A protein surface that mixes greasy side chains, exposed strand backbone and charged residues poses a matching problem: a binder has to cover the nonpolar parts without leaving polar groups buried and unpaired. The target here, a thioredoxin domain-containing protein from Desulfobacteraceae, offers such a site, and the binder is a nanobody. All structures and binding effects described here are computed, and none has been measured.

Target sequence: MKYKKRTITLILLACSLTFAWAATPEKTTRITWTTYEKGMAMAEKQNKKIFLYFHADWCTYCKKMELTTFKDKGIIDYLNKNYIAITVDSDREKKIASRFGVRGLPTTWFLKSDSGKLSSMPGYIDANRLLTILKFINTESYEKMSYQDFKATL

Starting nanobody, numbered sequentially along the chain rather than by an antibody scheme: QVQLQESGGGSVQAGGSLRLSCVASGSIYGPFMSDWYRQAPGKQRELVAGINFFGMTMYGDFVKGRFTISRDNAKNTVYLQMDSLKPEDTAVYYCAAEGVGKPKESKPYWGHGTQVTVSS

In silico complex, binder last:
């Protein structure tokens, strides 16, 4: 009788240790990107703002933004909670890129949940600057103050 | 809704300066994209300068540092400072703006235009 109880205890501890060690979900630490059509529908249904990111494989500053800004935990957490993030490969989705007047990469567009355009931001954006922009738009502070005044409140 | 009124146009000698103003009126305030366009007779309307939601500026290639766009949010006014004016700058200058919070796709509001004439 003692061997069965000790064996069960050892198995339970081993299962707990292996499960805890295997629970390193890298995927929960990244931005949840969607496609254009799916993302537009999700944003309307969930009543969330849209973060619309235009890129291409040849774009050096896009790679920089993807390896720095989009790896920042504050950016990942804030985007995943408050926005629908849409990625658009401008070479594969030329009609969408044209619709948004994309002339250089990276380009970021901010939209309302009904796809109404708010503004664009051309070029590389570091994490600190992007987080400030995301807050300005998500809180709708643009209805009450300028972006520069908003920065001063942080 | 939003109405735009340009002012500050007129006649000037080449090398002179003018300052255009675009005053937005209506019940909606918020940072908005505000652009200056121009149209000379027989030519298409072309972008002169823009200032976006975040205060970033852009200029048409022909500007070459001669013009400066700025914004006074307290007055709902966008300015275009035009220095080193040339005869080829002669045109009607239009203010255009997109209001924040419009449904789906924003349509620009246009002012009536102000004439700029630069004589040699």

At the start, the nanobody's CDR2 makes most of the contacts. Its N52 hydrogen bonds to the backbone of target S120, F53 and F54 lie against the target's strand and helix residues, and M56 rests on target M121 and P122. Edits always refer to the nanobody, and each variant is compared with the working design, the best so far.

The first variant is F54->D/K104->Y. F54 packs against target F110, M121, I133, F136, I137 and Y147, while K104 in CDR3 has no steady contact. The pair is predicted to be severely damaging. No reliable pose emerges, plausibly because a carboxylate is costly to bury among nonpolar side chains.

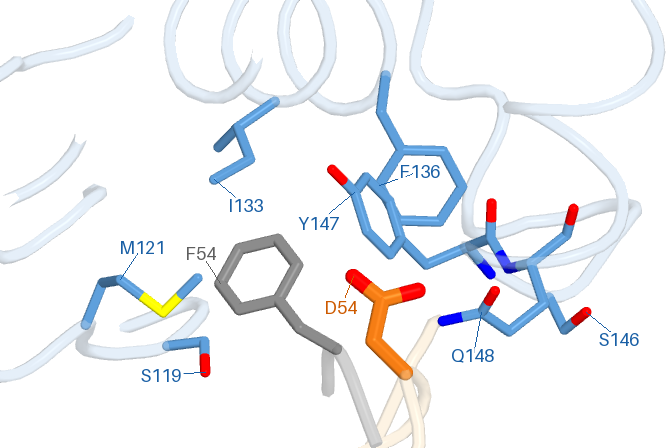
F54->D laid onto the earlier pose near target M121, I133, F136 and Y147, with the old side chain gray, the new one orange and target residues blue. Throughout, dashed lines are the polar contacts of just the one model drawn; the discussion ignores those that don't recur across predictions.

F54->D alone changes the same ring in that hydrophobic pocket and leaves K104 in place. Predicted affinity falls, though less steeply. The pose is again uncertain, so the aspartate is enough to unsettle it. K104->Y seems to have added a cost that the contacts cannot explain.

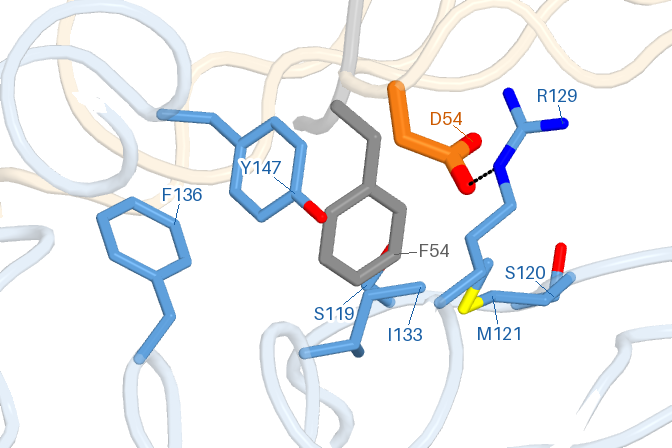
F54->D among target M121, I133, F136 and Y147.

M33->N/V100->I alters a CDR1 methionine that grazes target S119 and a CDR3 valine with no lasting contact. The variant is predicted to be tolerated, with no clear gain, and is not kept. N33 hydrogen bonds to target S119 and the L118 backbone, the F54 backbone bonds to target Q148, and I100 finds no partner. The new bonds may only repay the cost of displacing water.

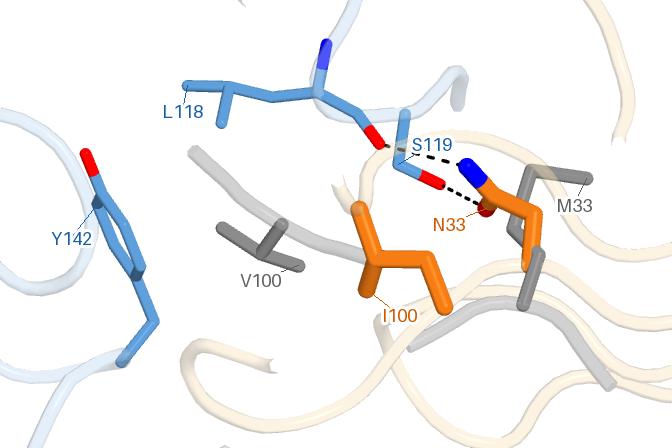
M33->N/V100->I with target L118, S119 and Y142.

In Y29->T/P31->I/E105->R, CDR1's Y29 has no steady contact, P31 lies on target Y142, and CDR3's E105 brushes target K117. This variant ranks level with the working design, which stays. T29 just reaches target E143, while I31 and R105 hold no contact, suggesting that the lost contacts contributed little.

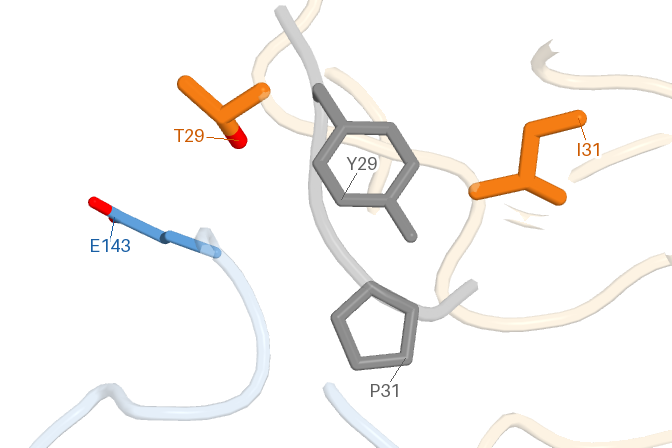
P31->I/Y29->T near target E143, with the old binder laid onto the new pose.

F54->S swaps the ring that packs on target I133, F136 and their neighbors for a small, neutral side chain. The result is expected to be a weaker binder. It has no dependable pose, so charge is probably not the whole problem with aspartate: losing nonpolar bulk appears costly too.

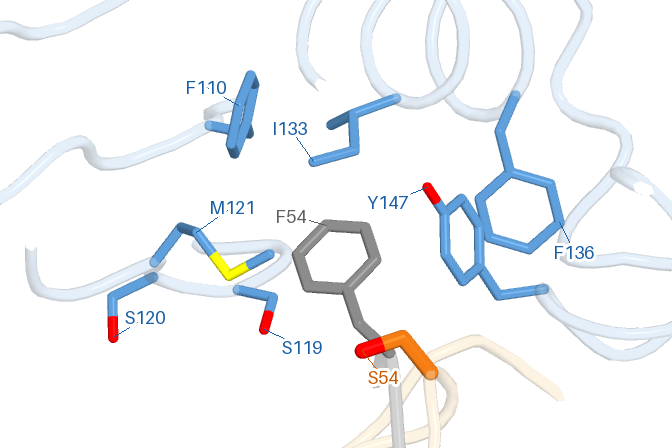
F54->S laid onto the earlier pose among target F110, M121, I133, F136 and Y147.

F54->D/S106->R combines aspartate at the pocket position with an edit to a CDR3 serine that has no steady contact. It ranks lower. The complex remains poorly defined, and the arginine does not appear to compensate for the missing ring.

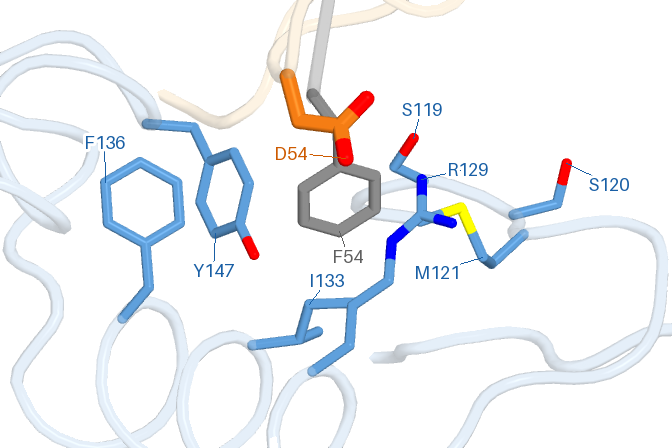
F54->D laid onto the earlier pose near target M121, R129, I133 and F136.

G30->H/P31->R changes adjacent CDR1 residues, the glycine skimming target Y142 and the proline packing on it. Predicted affinity rises, and this becomes the working design. H30 lightly touches Y142, R31 lightly touches Y142 and target E143, and the F54 backbone bonds to target Q148. A positive charge near E143 may help, but the contacts are faint and neither edit can be credited alone.

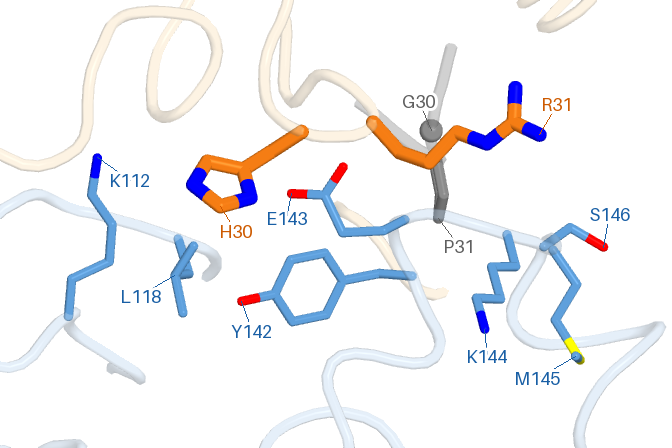
P31->R/G30->H beside target Y142, E143, K144 and M145.

V100->A trims the CDR3 valine, which still has no steady partner. The edit is predicted to be advantageous and is carried forward. A100 only grazes target K112, but nanobody E98 gains a salt bridge to target K117 and M33 packs on target S120, while F54 loses touch with target M121. The benefit is probably indirect, with a smaller side chain letting the loops settle differently.

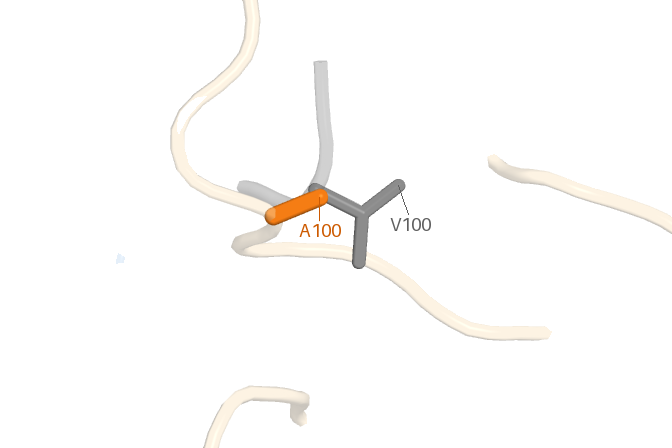
V100->A, with no target residue close enough to be drawn.

F53->S/M58->D edits CDR2 twice. F53 packs on target L118, S119, F136, I137 and Y142 and makes a backbone hydrogen bond to S119, whereas M58 hardly reaches target R103. The variant ranks far lower. S53 hydrogen bonds to S119 but loses the packing, and D58 forms a salt bridge with R103. These and a few gains elsewhere probably cannot replace the lost nonpolar contact, though the two edits are not separated.

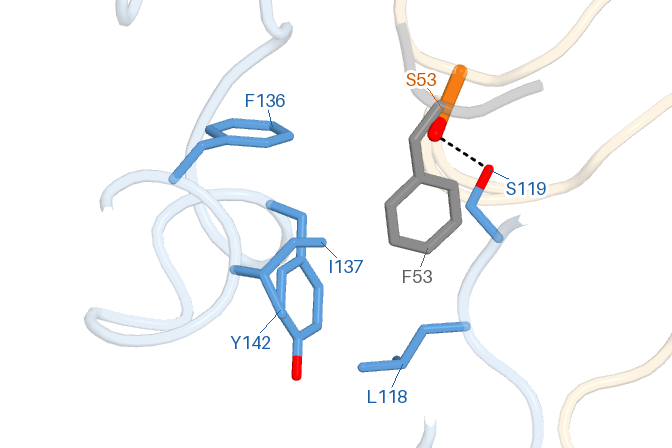
F53->S against target L118, S119, F136, I137 and Y142.

Next comes F54->L/M56->A/K102->W. F54 occupies the pocket, M56 lies on target M121, and CDR3's K102 makes a backbone hydrogen bond to target K112. Predicted affinity falls sharply. L54 retains most of the pocket contacts, but A56 only skims the target strand, W102 has no steady contact, and nanobody M33 comes away from target W109, S119 and S120. The losses outside the pocket are the likelier cause.

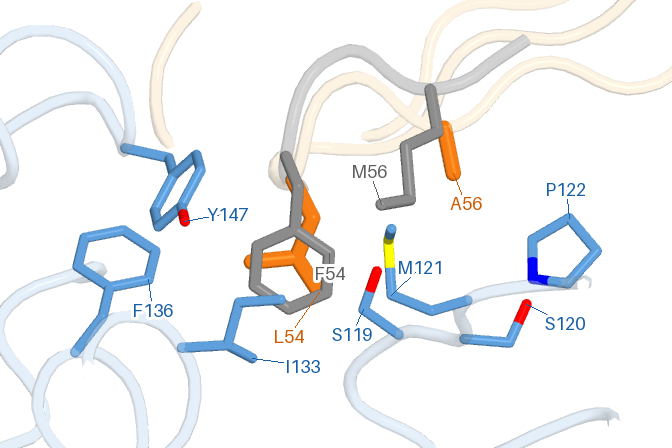
F54->L/M56->A with target M121, P122, I133, F136 and Y147.

G55->D/M56->A/K104->D changes a CDR2 glycine without steady contacts, the methionine on target M121, and a lysine that now packs on target D114. The combination is predicted to be damaging. The pose shifts: D55 grazes target Y147 and Q148, A56 still meets M121, and D104 moves to target R99. Putting an acid where lysine faced D114 may contribute, as may the loss of glycine's flexibility or methionine's bulk.

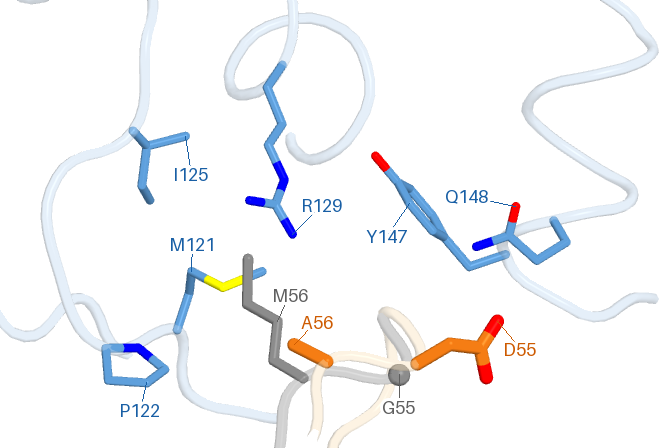
M56->A/G55->D near target M121, P122, Y147 and Q148.

F54->Y/G101->Y/P103->T adds a hydroxyl to the ring in the pocket and replaces two CDR3 residues that lack steady contacts. This is expected to be a much weaker binder. It docks differently, with Y54 on target S119, F136 and Y142, away from I133 and Y147. Y101 lands on target W109, and T103 stays free. The pocket may not accommodate the hydroxyl, or the reshaped CDR3 may redirect the nanobody.

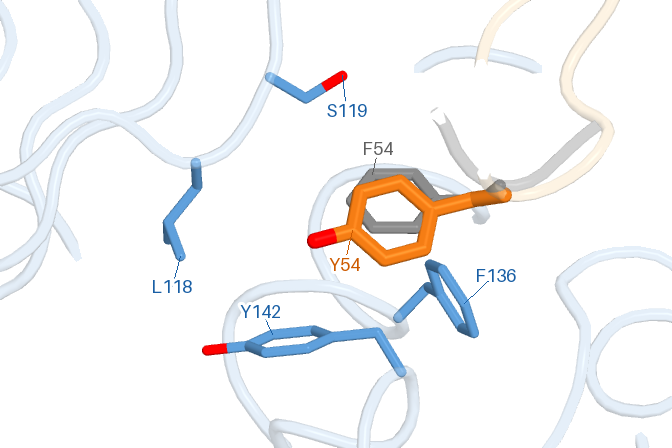
F54->Y near target L118, S119, F136 and Y142, with the old binder laid onto the new pose.

R31->L/F54->R/P103->M replaces an arginine that now forms a salt bridge with target E143, the pocket phenylalanine, and the uninvolved CDR3 proline. It ranks far below the working design. No credible pose is found. Removing a charge pair while placing a charge in the pocket is a likely reason, although the individual costs are unknown.

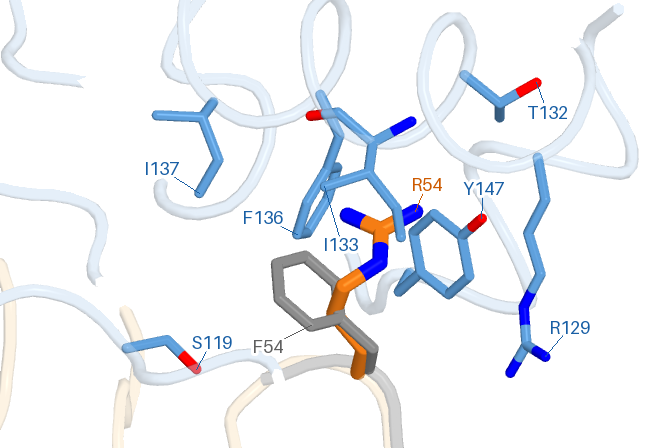
F54->R laid onto the earlier pose near target R129, I133, F136 and Y147.

M33->E acts on a methionine that by now packs against target W109, S119 and S120. This single edit is predicted to be strongly damaging. E33 hydrogen bonds to both serines but leaves W109, and nanobody E98 loses its packing on target K117. Since neutral asparagine was tolerated in an earlier background, the likely penalty is a partly buried charge with no opposite charge to pair with.

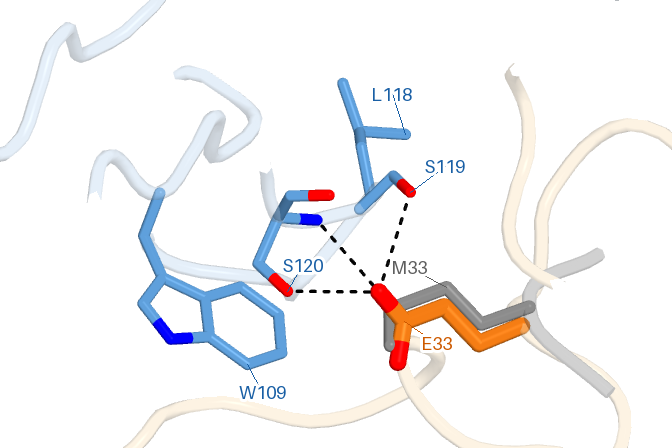
M33->E beside target W109, L118, S119 and S120.

F53->I/F54->L/K107->P makes both CDR2 rings aliphatic, one lying on target F136, I137 and Y142 and the other in the pocket, and replaces a CDR3 lysine with no steady contact. The variant is expected to be a stronger binder and becomes the working design. I53 keeps the backbone bond to target S119 and most of the packing, and L54 contacts target M121, I133, F136 and Y147. P107 makes no steady contact, and the salt bridge from E98 to target K117 is lost. The branched side chains may fit better, or proline may stiffen CDR3; the three edits share the credit.

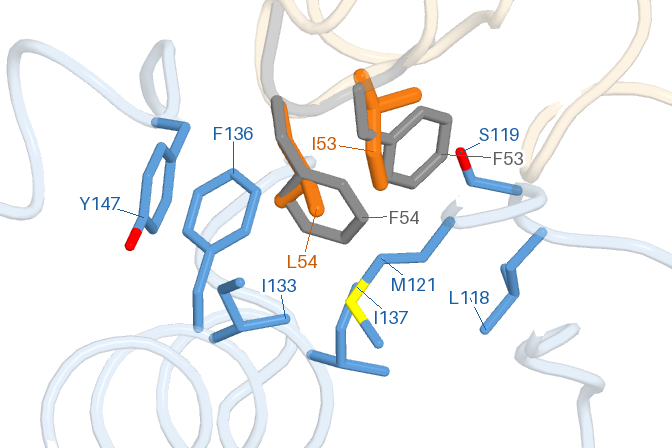
F54->L/F53->I among target S119, M121, I133, F136, I137 and Y147.

K102->W replaces a CDR3 lysine that now only brushes target K112. Predicted affinity falls, and the edit is dropped. W102 touches K112 just as lightly, and E98 regains its salt bridge to K117, so the contacts do not explain the decline. This edit may also have contributed to the earlier loss with F54->L/M56->A/K102->W.

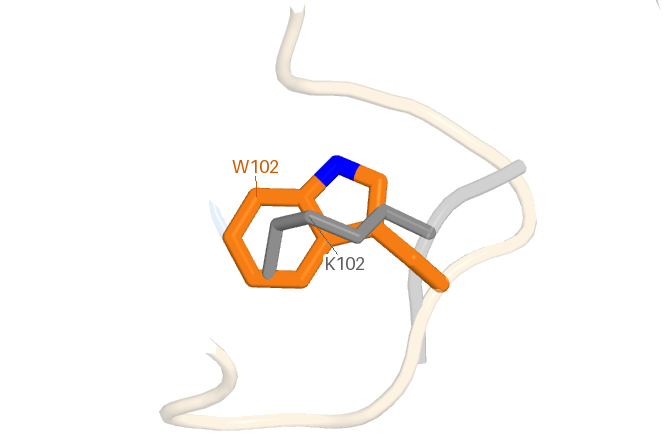
K102->W, with no target residue near enough to be drawn.

The best design overall carries G30->H/P31->R/F53->I/F54->L/V100->A/K107->P. It ranks far above the start, and its interface is predicted with confidence.

Final nanobody: QVQLQESGGGSVQAGGSLRLSCVASGSIYHRFMSDWYRQAPGKQRELVAGINILGMTMYGDFVKGRFTISRDNAKNTVYLQMDSLKPEDTAVYYCAAEGAGKPKESPPYWGHGTQVTVSS

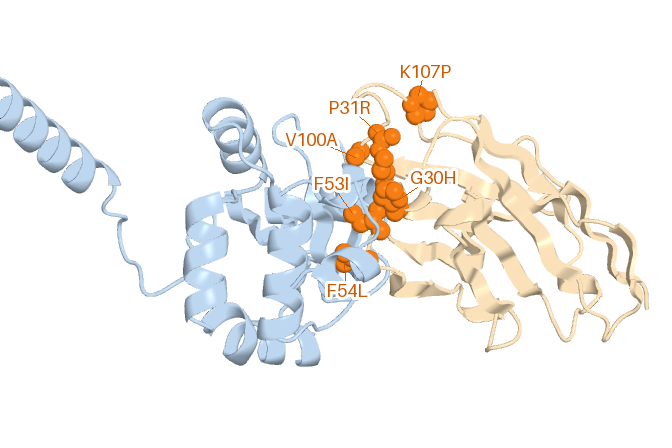
The final complex, with the target pale blue, the binder pale orange and the side chains that differ from the start as orange spheres.

For this target, the predictions favor a hydrophobic CDR2 core. Nanobody position 54 needs a sizable nonpolar side chain against target M121, I133, F136 and Y147, and position 53 appears to need another against F136, I137 and Y142. Phenylalanine serves at both, and leucine at 54 with isoleucine at 53 appears in the best design. Beside them, the nanobody's N52 and the backbone of residue 53 hydrogen bond to the target strand at S120 and S119, while M56 covers target M121, P122 and I125.

Around that core, the models favor an uncharged residue at nanobody position 33, with methionine packing on target W109. They also favor H30 with R31, which in the final complex bond to the backbone of target Y142 and M145 and pair with E143, respectively. In CDR3 they prefer a small residue at 100 and retain the lysines at 102 and 104, near target K112 and D114. They disfavor charged or small polar residues at 54, glutamate at 33 and tryptophan at 102, and both variants with alanine at 56 rank lower. Extra hydrogen bonds or salt bridges are not predicted to pay off when they come at the expense of nonpolar packing.